# Side-chain substitutions in a minibinder for ribose 5-phosphate isomerase B

The target was bacterial ribose 5-phosphate isomerase B.

Target sequence: MRDSNTSLPIAIGSDHAGFRYKTMVRSILEEMGLPYQDFGACSEQSVDYPVFAAAVAEAVATGKCRCGILVCGTGIGMSIAANKVPGVRAALCGDTYSARVSRQHNDANVLALPQRVIGEEVAREVVEVWLTTPFSGEERHVRRLDEIREIERRFSKQPPSTDTSNSKGEAPEDTG

Starting binder: GRRRRRQRRELREIDEQSDEHERKLRKYYARKRRKAAAAGDKARIKELDKQYAPLLAWLRALRRYLRRAVLQ

Here is the predicted structure of the unmutated complex.
């Protein structure tokens, strides 16, 4: 995690399918005395998970939160959506080995937890290991992270111009 | 004056919250450490100490950051 991670709380979020384990993560952080900010969802009512992934990822990418923890059923969609935010490296971890490696090698700054895949005790261990494992700083891993950032820069171009609109039903995207 | 009193109050609130965070963290790891010690699990004790240190450092850095923001 970055030195500017002195800046603050752990961001947490979930969709409806991850709501129960998000509540467990909150309890873990409260027991540990670690500051956090909960970005939702606020209930088990069905919601669109990318909204919550983006909120957590943006807080991490802008340095408003130290790191993020996202919970959903499998964790797959949350990790995909969070990884669309530049500067975010979201890692889906279902075990402590993956949690440790995602930190040591990949400097992951968002953890995705799969509520339907792992038990609560394993999830607690994953969170504890992930939060406490530093990035190794080894040159080969730094180099590979630079290569990932280069991929991000090369392919973070705007979508094609709106003057070729294939979109339906909404107001023109101000293609004037 | 009034600005100084507001800053002193804010610093006290930050310090009190930070002390509470550190107390909870110490208690959490002390409990786990006692359980590992009772089991004779030296490897677990070492792991717990490795987990505790960076979190304590983070809470202390957060205190410094928040205090600095008040003093600007």
């Amino acid at each position: 995690m970055r030195d500017s991670n002195t800046s603050l709380p752990i961001a947490i979020g979930s969709d409806h399918a991850g709501f129960r384990y998000k509540t467990m993560v909150r309890s873990i952080l409260e027991e540990m005395g670690l500051p956090y900010q909960d970005f939702g969802a606020c209930s088990e009512q069905s919601v669109d998970y990318p909204v919550f992934a983006a909120a957590v990822a943006e807080a991490v990418a802008t340095g408003k939160c130290r790191c993020g923890i996202l919970v959903c059923g499998t964790g797959i969609g949350m990790s995909i959506a969070a990884n669309k935010v530049p500067g975010v490296r979201a890692a889906l971890c279902g075990d402590t080995y993956s949690a440790r490696v995602s930190r040591q090698h990949n400097d992951a700054n968002v953890l995705a937890l799969p509520q339907r895949v792992i038990g609560e005790e394993v999830a607690r261990e994953v969170v504890e290991v992930w939060l406490t494992t530093p990035f190794s700083g080894e040159e080969r891993h730094v180099r590979r992270l630079d290569e990932i950032r280069e991929i991000e820069r090369r392919f973070s171009k705007q979508p094609p111009s709106t003057d070729t609109s294939n979109s339906k039903g909404e107001a023109p995207e101000d293609t004037g | 004056g009034r600005r100084r009193r507001r800053q002193r109050r804010e610093l006290r609130e930050i310090d009190e919250q930070s002390d509470e965070h550190e107390r909870k963290l110490r208690k959490y790891y002390a409990r786990k450490r006692r359980k590992a010690a009772a089991a004779g699990d030296k490897a677990r004790i070492k792991e717990l100490d490795k987990q505790y240190a960076p979190l304590l450092a983070w809470l202390r850095a957060l205190r410094r950051y928040l205090r600095r923001a008040v003093l600007q």

All structures and binding outcomes here were predicted by computer, not measured.

## 1. Binder position 59

With methionine in place of Leu59, predicted affinity turned out far lower than for the starting binder, the first reference. Leu59, in helix 2, had rested against the target's Pro35, whereas the mutant could not be placed reliably. A branched leucine may have fitted there better than a longer, more flexible chain.

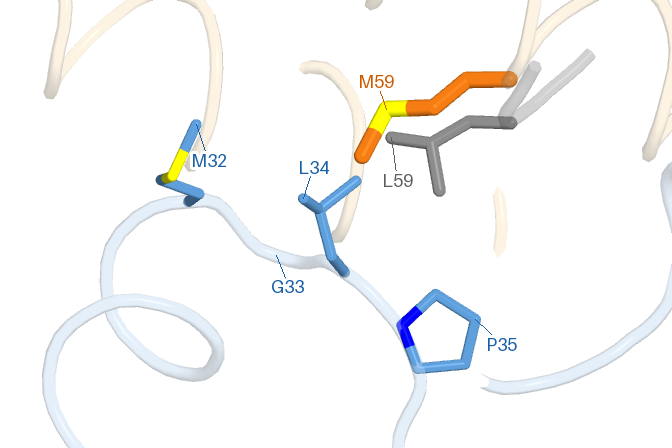
Methionine in place of Leu59 near target Met32, Gly33, Leu34 and Pro35, with the old side chain gray, the new one orange and target residues blue. These views use one predicted model apiece and draw its polar contacts as dashes; the text counts only contacts that most of the models share.

## 2. Binder position 28

Relative to the reference, arginine in place of Tyr28 made a far poorer predicted binder. From helix 1, the tyrosine had lain against target Glu31, Met32 and Glu128 and hydrogen-bonded to Arg124 and Glu128. The mutant had no dependable binding geometry, suggesting that a positive charge could not replace the ring and hydroxyl, despite the nearby glutamates.

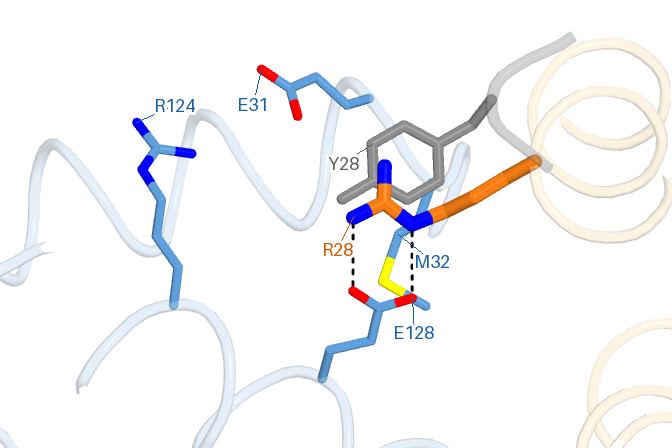
Arginine in place of Tyr28, with target Glu31, Met32, Arg124 and Glu128.

## 3. Binder position 28

When isoleucine in place of Tyr28 was modeled, the complex was greatly destabilized, and its arrangement became uncertain. Isoleucine offered a nonpolar surface but neither tyrosine's reach nor its hydroxyl, so hydrophobicity alone seemed insufficient.

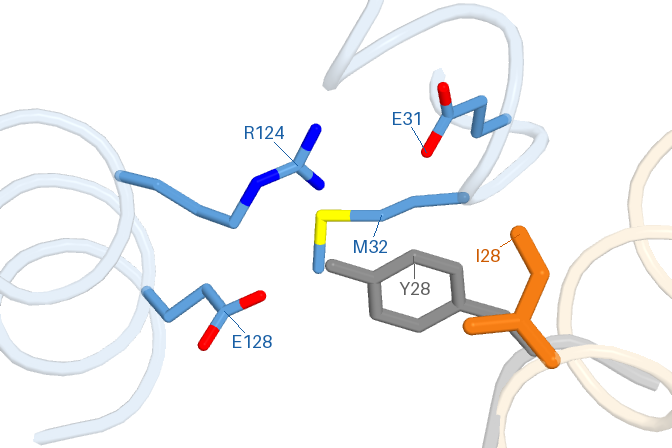
Isoleucine in place of Tyr28, overlaid on the reference pose, with target Glu31, Met32, Arg124 and Glu128.

## 4. Binder positions 21 and 62

With asparagine in place of His21 and tyrosine in place of Leu62, predicted affinity turned out far higher. Asn21 still touched target Gly33 but lacked histidine's backbone hydrogen bond there and its contact with Pro35. Tyr62 met target Ser7 and Pro35, as leucine had. Elsewhere, the binder's Trp58 gained target Pro9 and its Ala61 gained Ser7, so helix 2 may have settled better against this loop. Neither substitution could be credited alone, and both entered the new reference.

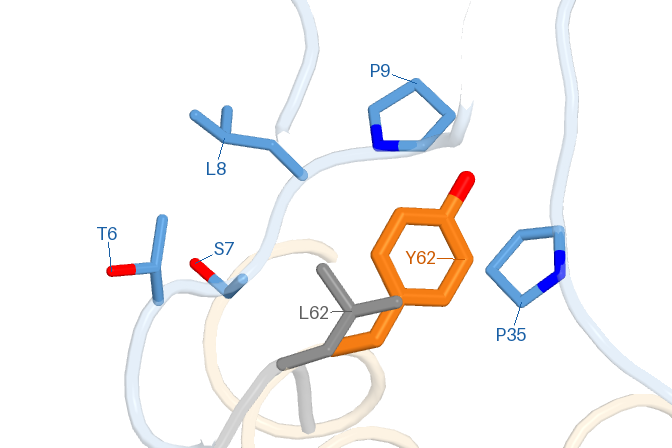
Tyrosine in place of Leu62, with target Thr6, Ser7, Leu8, Pro9 and Pro35.

## 5. Binder position 58

Threonine in place of Trp58 made a far poorer predicted binder than the reference. Tryptophan had covered target Thr6 through Ile10, Leu34, Pro35 and Arg66, hydrogen-bonding to the backbone of Thr6 and Leu8. Threonine only grazed Arg66 and was probably too small for the site, although the binder's Pro54 picked up target Thr132.

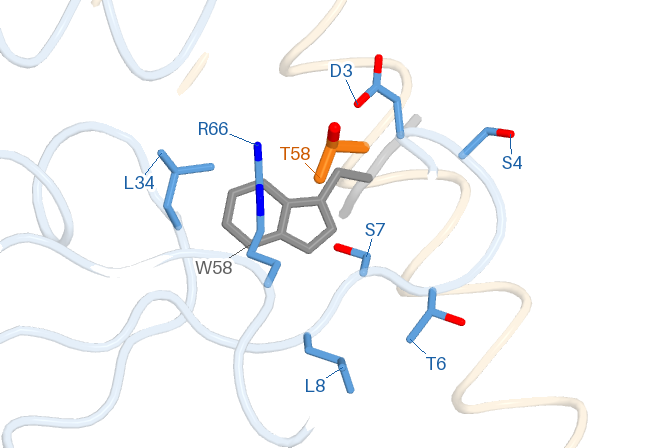
Threonine in place of Trp58, with target residues including Thr6, Leu8, Leu34 and Arg66.

## 6. Binder positions 25 and 57

When isoleucine in place of Leu25 and histidine in place of Ala57 were modeled together, the complex was destabilized. Position 25 kept its contact with target Met32, and position 57 had no lasting partner before or after. The contacts did not explain the loss, though isoleucine's β-branch generally suits helices less well.

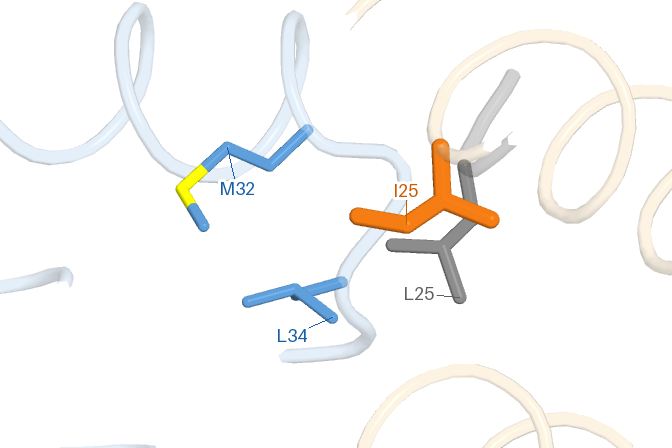
Isoleucine in place of Leu25, with target Met32 and Leu34.

## 7. Binder position 58

With tyrosine in place of Trp58, predicted affinity turned out higher, and this mutant became the reference. Tyrosine gave up target Pro9 and the hydrogen bond to Thr6 but retained the other contacts, including the bond to the Leu8 backbone. A shorter list of contacts could not explain the gain; perhaps the smaller ring sat more comfortably.

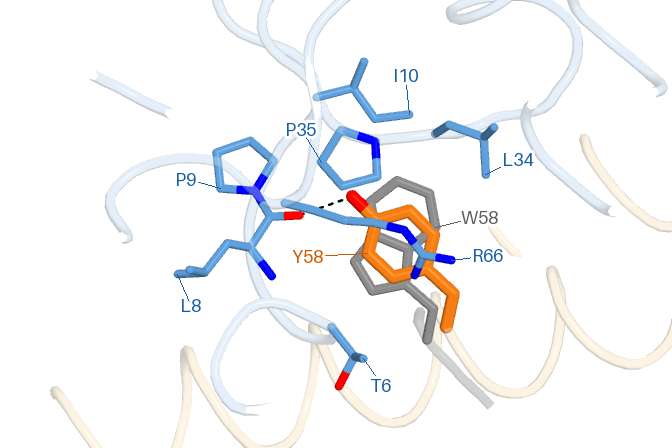
Tyrosine in place of Trp58, with target Thr6, Leu8, Pro9, Ile10, Leu34, Pro35 and Arg66.

## 8. Binder positions 59 and 61

Alanine in place of Leu59 and proline in place of Ala61 made a far poorer predicted binder, with no trustworthy placement on the target. In the reference, Leu59 had touched target Leu34, and Ala61 had touched Ser7. Alanine removed nonpolar bulk and proline tends to break helices, so either could have been responsible.

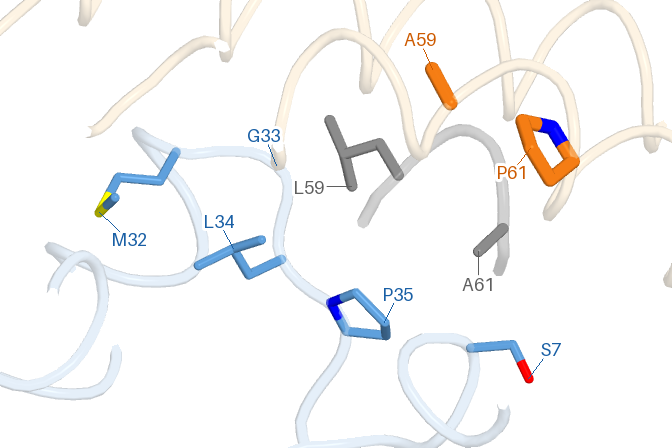
Alanine in place of Leu59 and proline in place of Ala61, with target Ser7 and Met32 through Pro35.

## 9. Binder positions 58 and 61

When methionine in place of Tyr58 and glutamate in place of Ala61 were modeled, the complex was greatly destabilized. Met58 reached only target Leu34 and Arg66, losing the Leu8 hydrogen bond and tyrosine's other contacts. Glu61 stayed against target Ser7, which the binder's Tyr62 also met. Losing the ring was a plausible cause, but glutamate may have contributed.

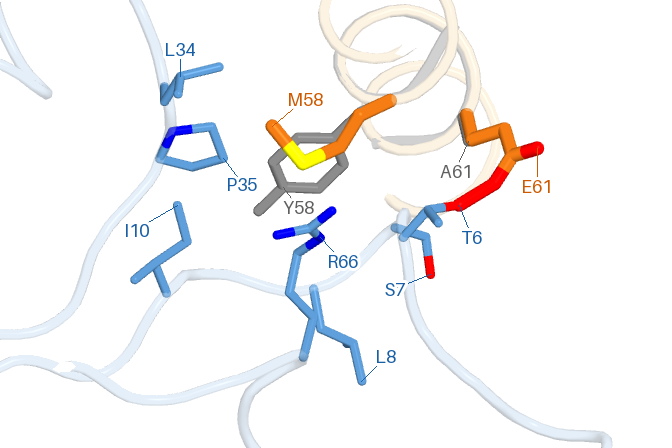
Methionine in place of Tyr58 and glutamate in place of Ala61, with target residues including Ser7, Leu8, Leu34 and Arg66.

## 10. Binder position 51

With arginine in place of Gln51, predicted affinity turned out essentially unchanged, and the reference stayed. Arginine kept glutamine's contacts with target Glu128 and Thr132 and added salt bridges to Glu125 and Glu128. The binder's Tyr29, Arg31 and Arg44 also gained polar links to target glutamates. Such pairings may barely have repaid the cost of shedding water.

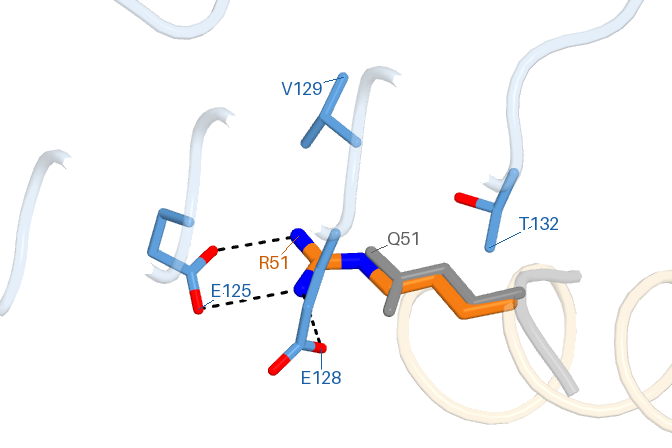
Arginine in place of Gln51, with target Glu125, Glu128, Val129 and Thr132.

## 11. Binder positions 20 and 68

Arginine in place of Glu20 and glutamate in place of Arg68 made a binder predicted to be about equivalent to the reference, and were not kept. Neither position engaged the target consistently with either charge, which probably explained the tolerance.

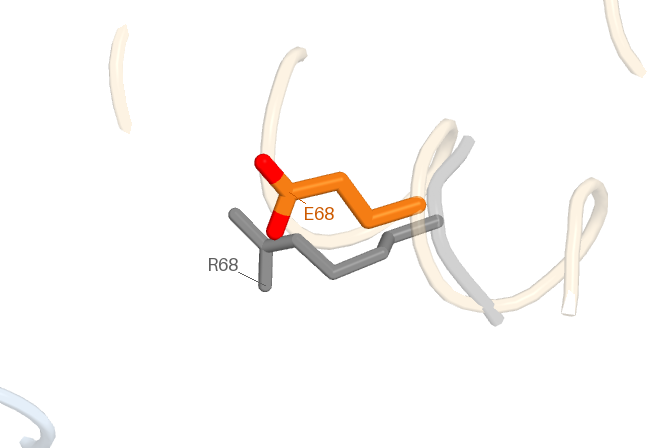
Glutamate in place of Arg68, with no target residue near enough to be drawn.

## 12. Binder position 31

When lysine in place of Arg31 was modeled, the complex was largely unaffected, and the reference stood. The arginine had only brushed the target's Glu31, and lysine made no persistent contact, so that encounter apparently mattered little.

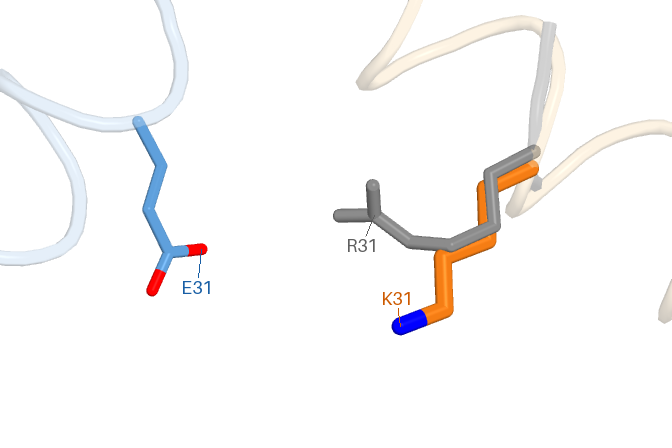
Lysine in place of binder Arg31, with target Glu31.

## 13. Binder position 61

With tyrosine in place of Ala61, predicted affinity turned out lower. Tyr61 still met target Ser7, and the binder's Tyr62 gained Leu8, so no lost contact accounted for the decline. The larger side chain may have crowded the loop.

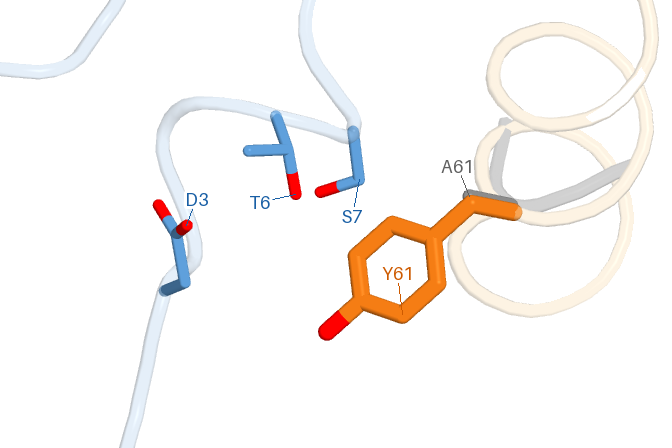
Tyrosine in place of Ala61, with target Asp3, Thr6 and Ser7.

## 14. Binder positions 45 and 54

Valine in place of both Ile45 and Pro54 made a roughly equivalent predicted binder, which was not carried forward. Position 45 remained without a regular partner. Val54 leaned on target Thr132, which proline had only skimmed, and the binder's Tyr62 gained target Leu8, without evident benefit.

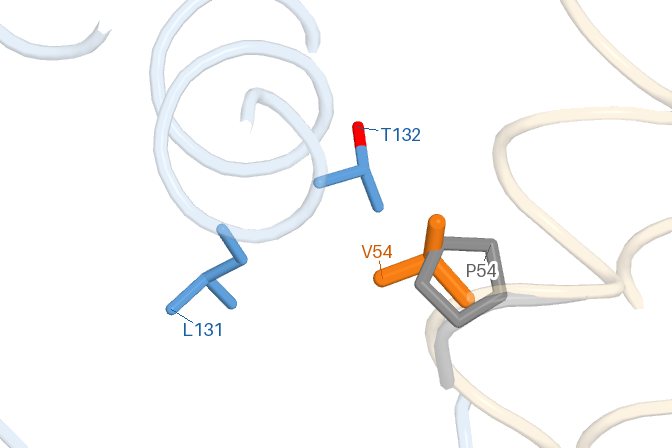
Valine in place of Pro54, with target Leu131 and Thr132.

## 15. Binder positions 51 and 65

When arginine in place of Gln51 and glycine in place of Tyr65 were modeled, the complex was about as stable as before, and the reference was retained. Arg51 again bridged to target Glu125 and Glu128, but also lay near the like-charged Arg100. Tyr65 had covered target Ser7 and Leu8, whereas glycine scarcely reached Thr6 and Ser7. The binder's Tyr58 also lost its packing against target Thr6 through Leu8, while Tyr62 gained Ser7. Since Arg51 alone had been neutral, Tyr65 appeared dispensable, at least in this pairing.

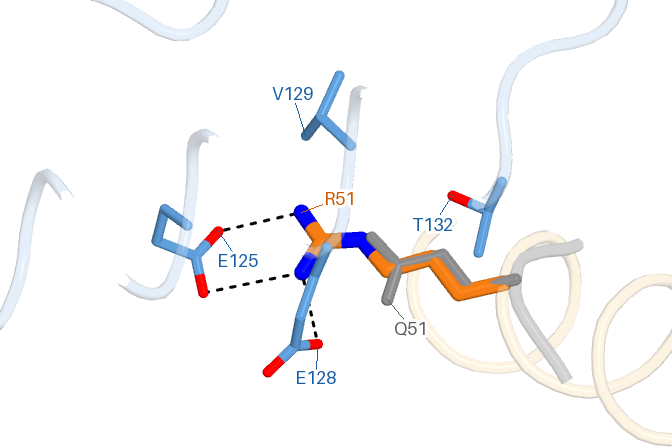
Arginine in place of Gln51, with target Glu125, Glu128, Val129 and Thr132.

## 16. Binder positions 28 and 55

With tryptophan in place of Tyr28 and arginine in place of Leu55, predicted affinity turned out far lower, and no clear binding mode emerged. Tryptophan lacked the hydroxyl that had served target Arg124 and Glu128, while arginine put a charge where leucine had nestled against target Leu34 and Thr132. Either could have done the damage.

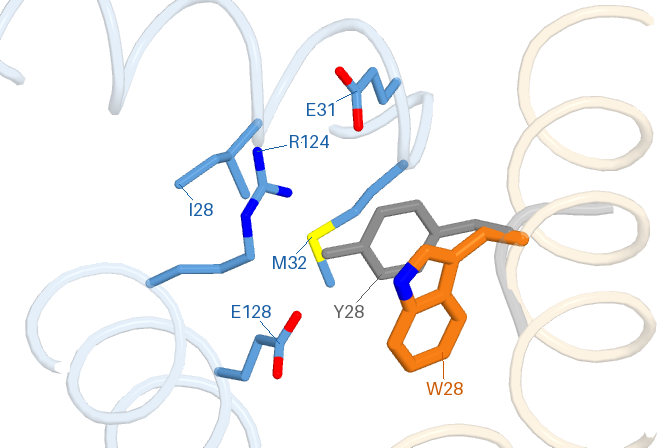
Tryptophan in place of Tyr28, overlaid on the reference pose, with target Ile28, Glu31, Met32, Arg124 and Glu128.

## The resulting design

Mutant 7 was the best overall, carrying Asn21, Tyr58 and Tyr62. It was predicted to bind far better than the starting binder, through a confidently modeled interface.

Final binder: GRRRRRQRRELREIDEQSDENERKLRKYYARKRRKAAAAGDKARIKELDKQYAPLLAYLRAYRRYLRRAVLQ

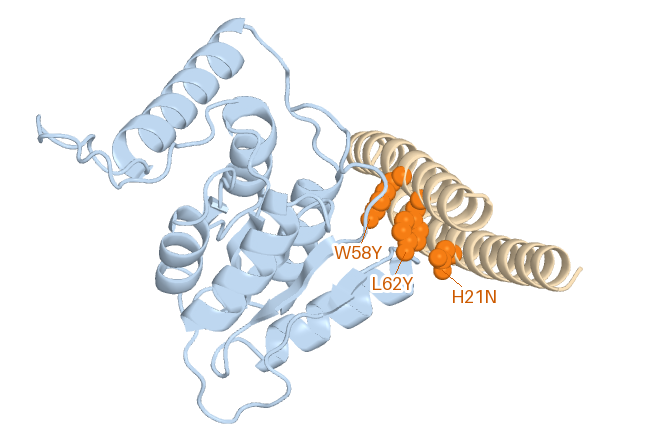
The final complex, with the target pale blue, the binder pale orange and side chains differing from the start as orange spheres.

## What the predictions favored

Two aromatic binder positions appeared to carry the interface. Position 28 favored tyrosine, with its ring against target Met32 and hydrogen bonds to Arg124 and Glu128. Position 58 favored a ring able to span target Ile10, Leu34, Pro35 and Arg66 and bond to the Leu8 backbone, with tyrosine ahead of tryptophan.

Around these, the predictions favored leucine at binder position 59, a small alanine at 61, and Asn21 with Tyr62 as a pair. Leu25 and Leu55 supplied nonpolar contacts and seemed worth keeping, though neither was changed alone.

The models argued against non-aromatic residues at 28 or 58, methionine at 59 and bulk at 61. Extra salt bridges from position 51 and charge reversals away from the interface brought no predicted gain.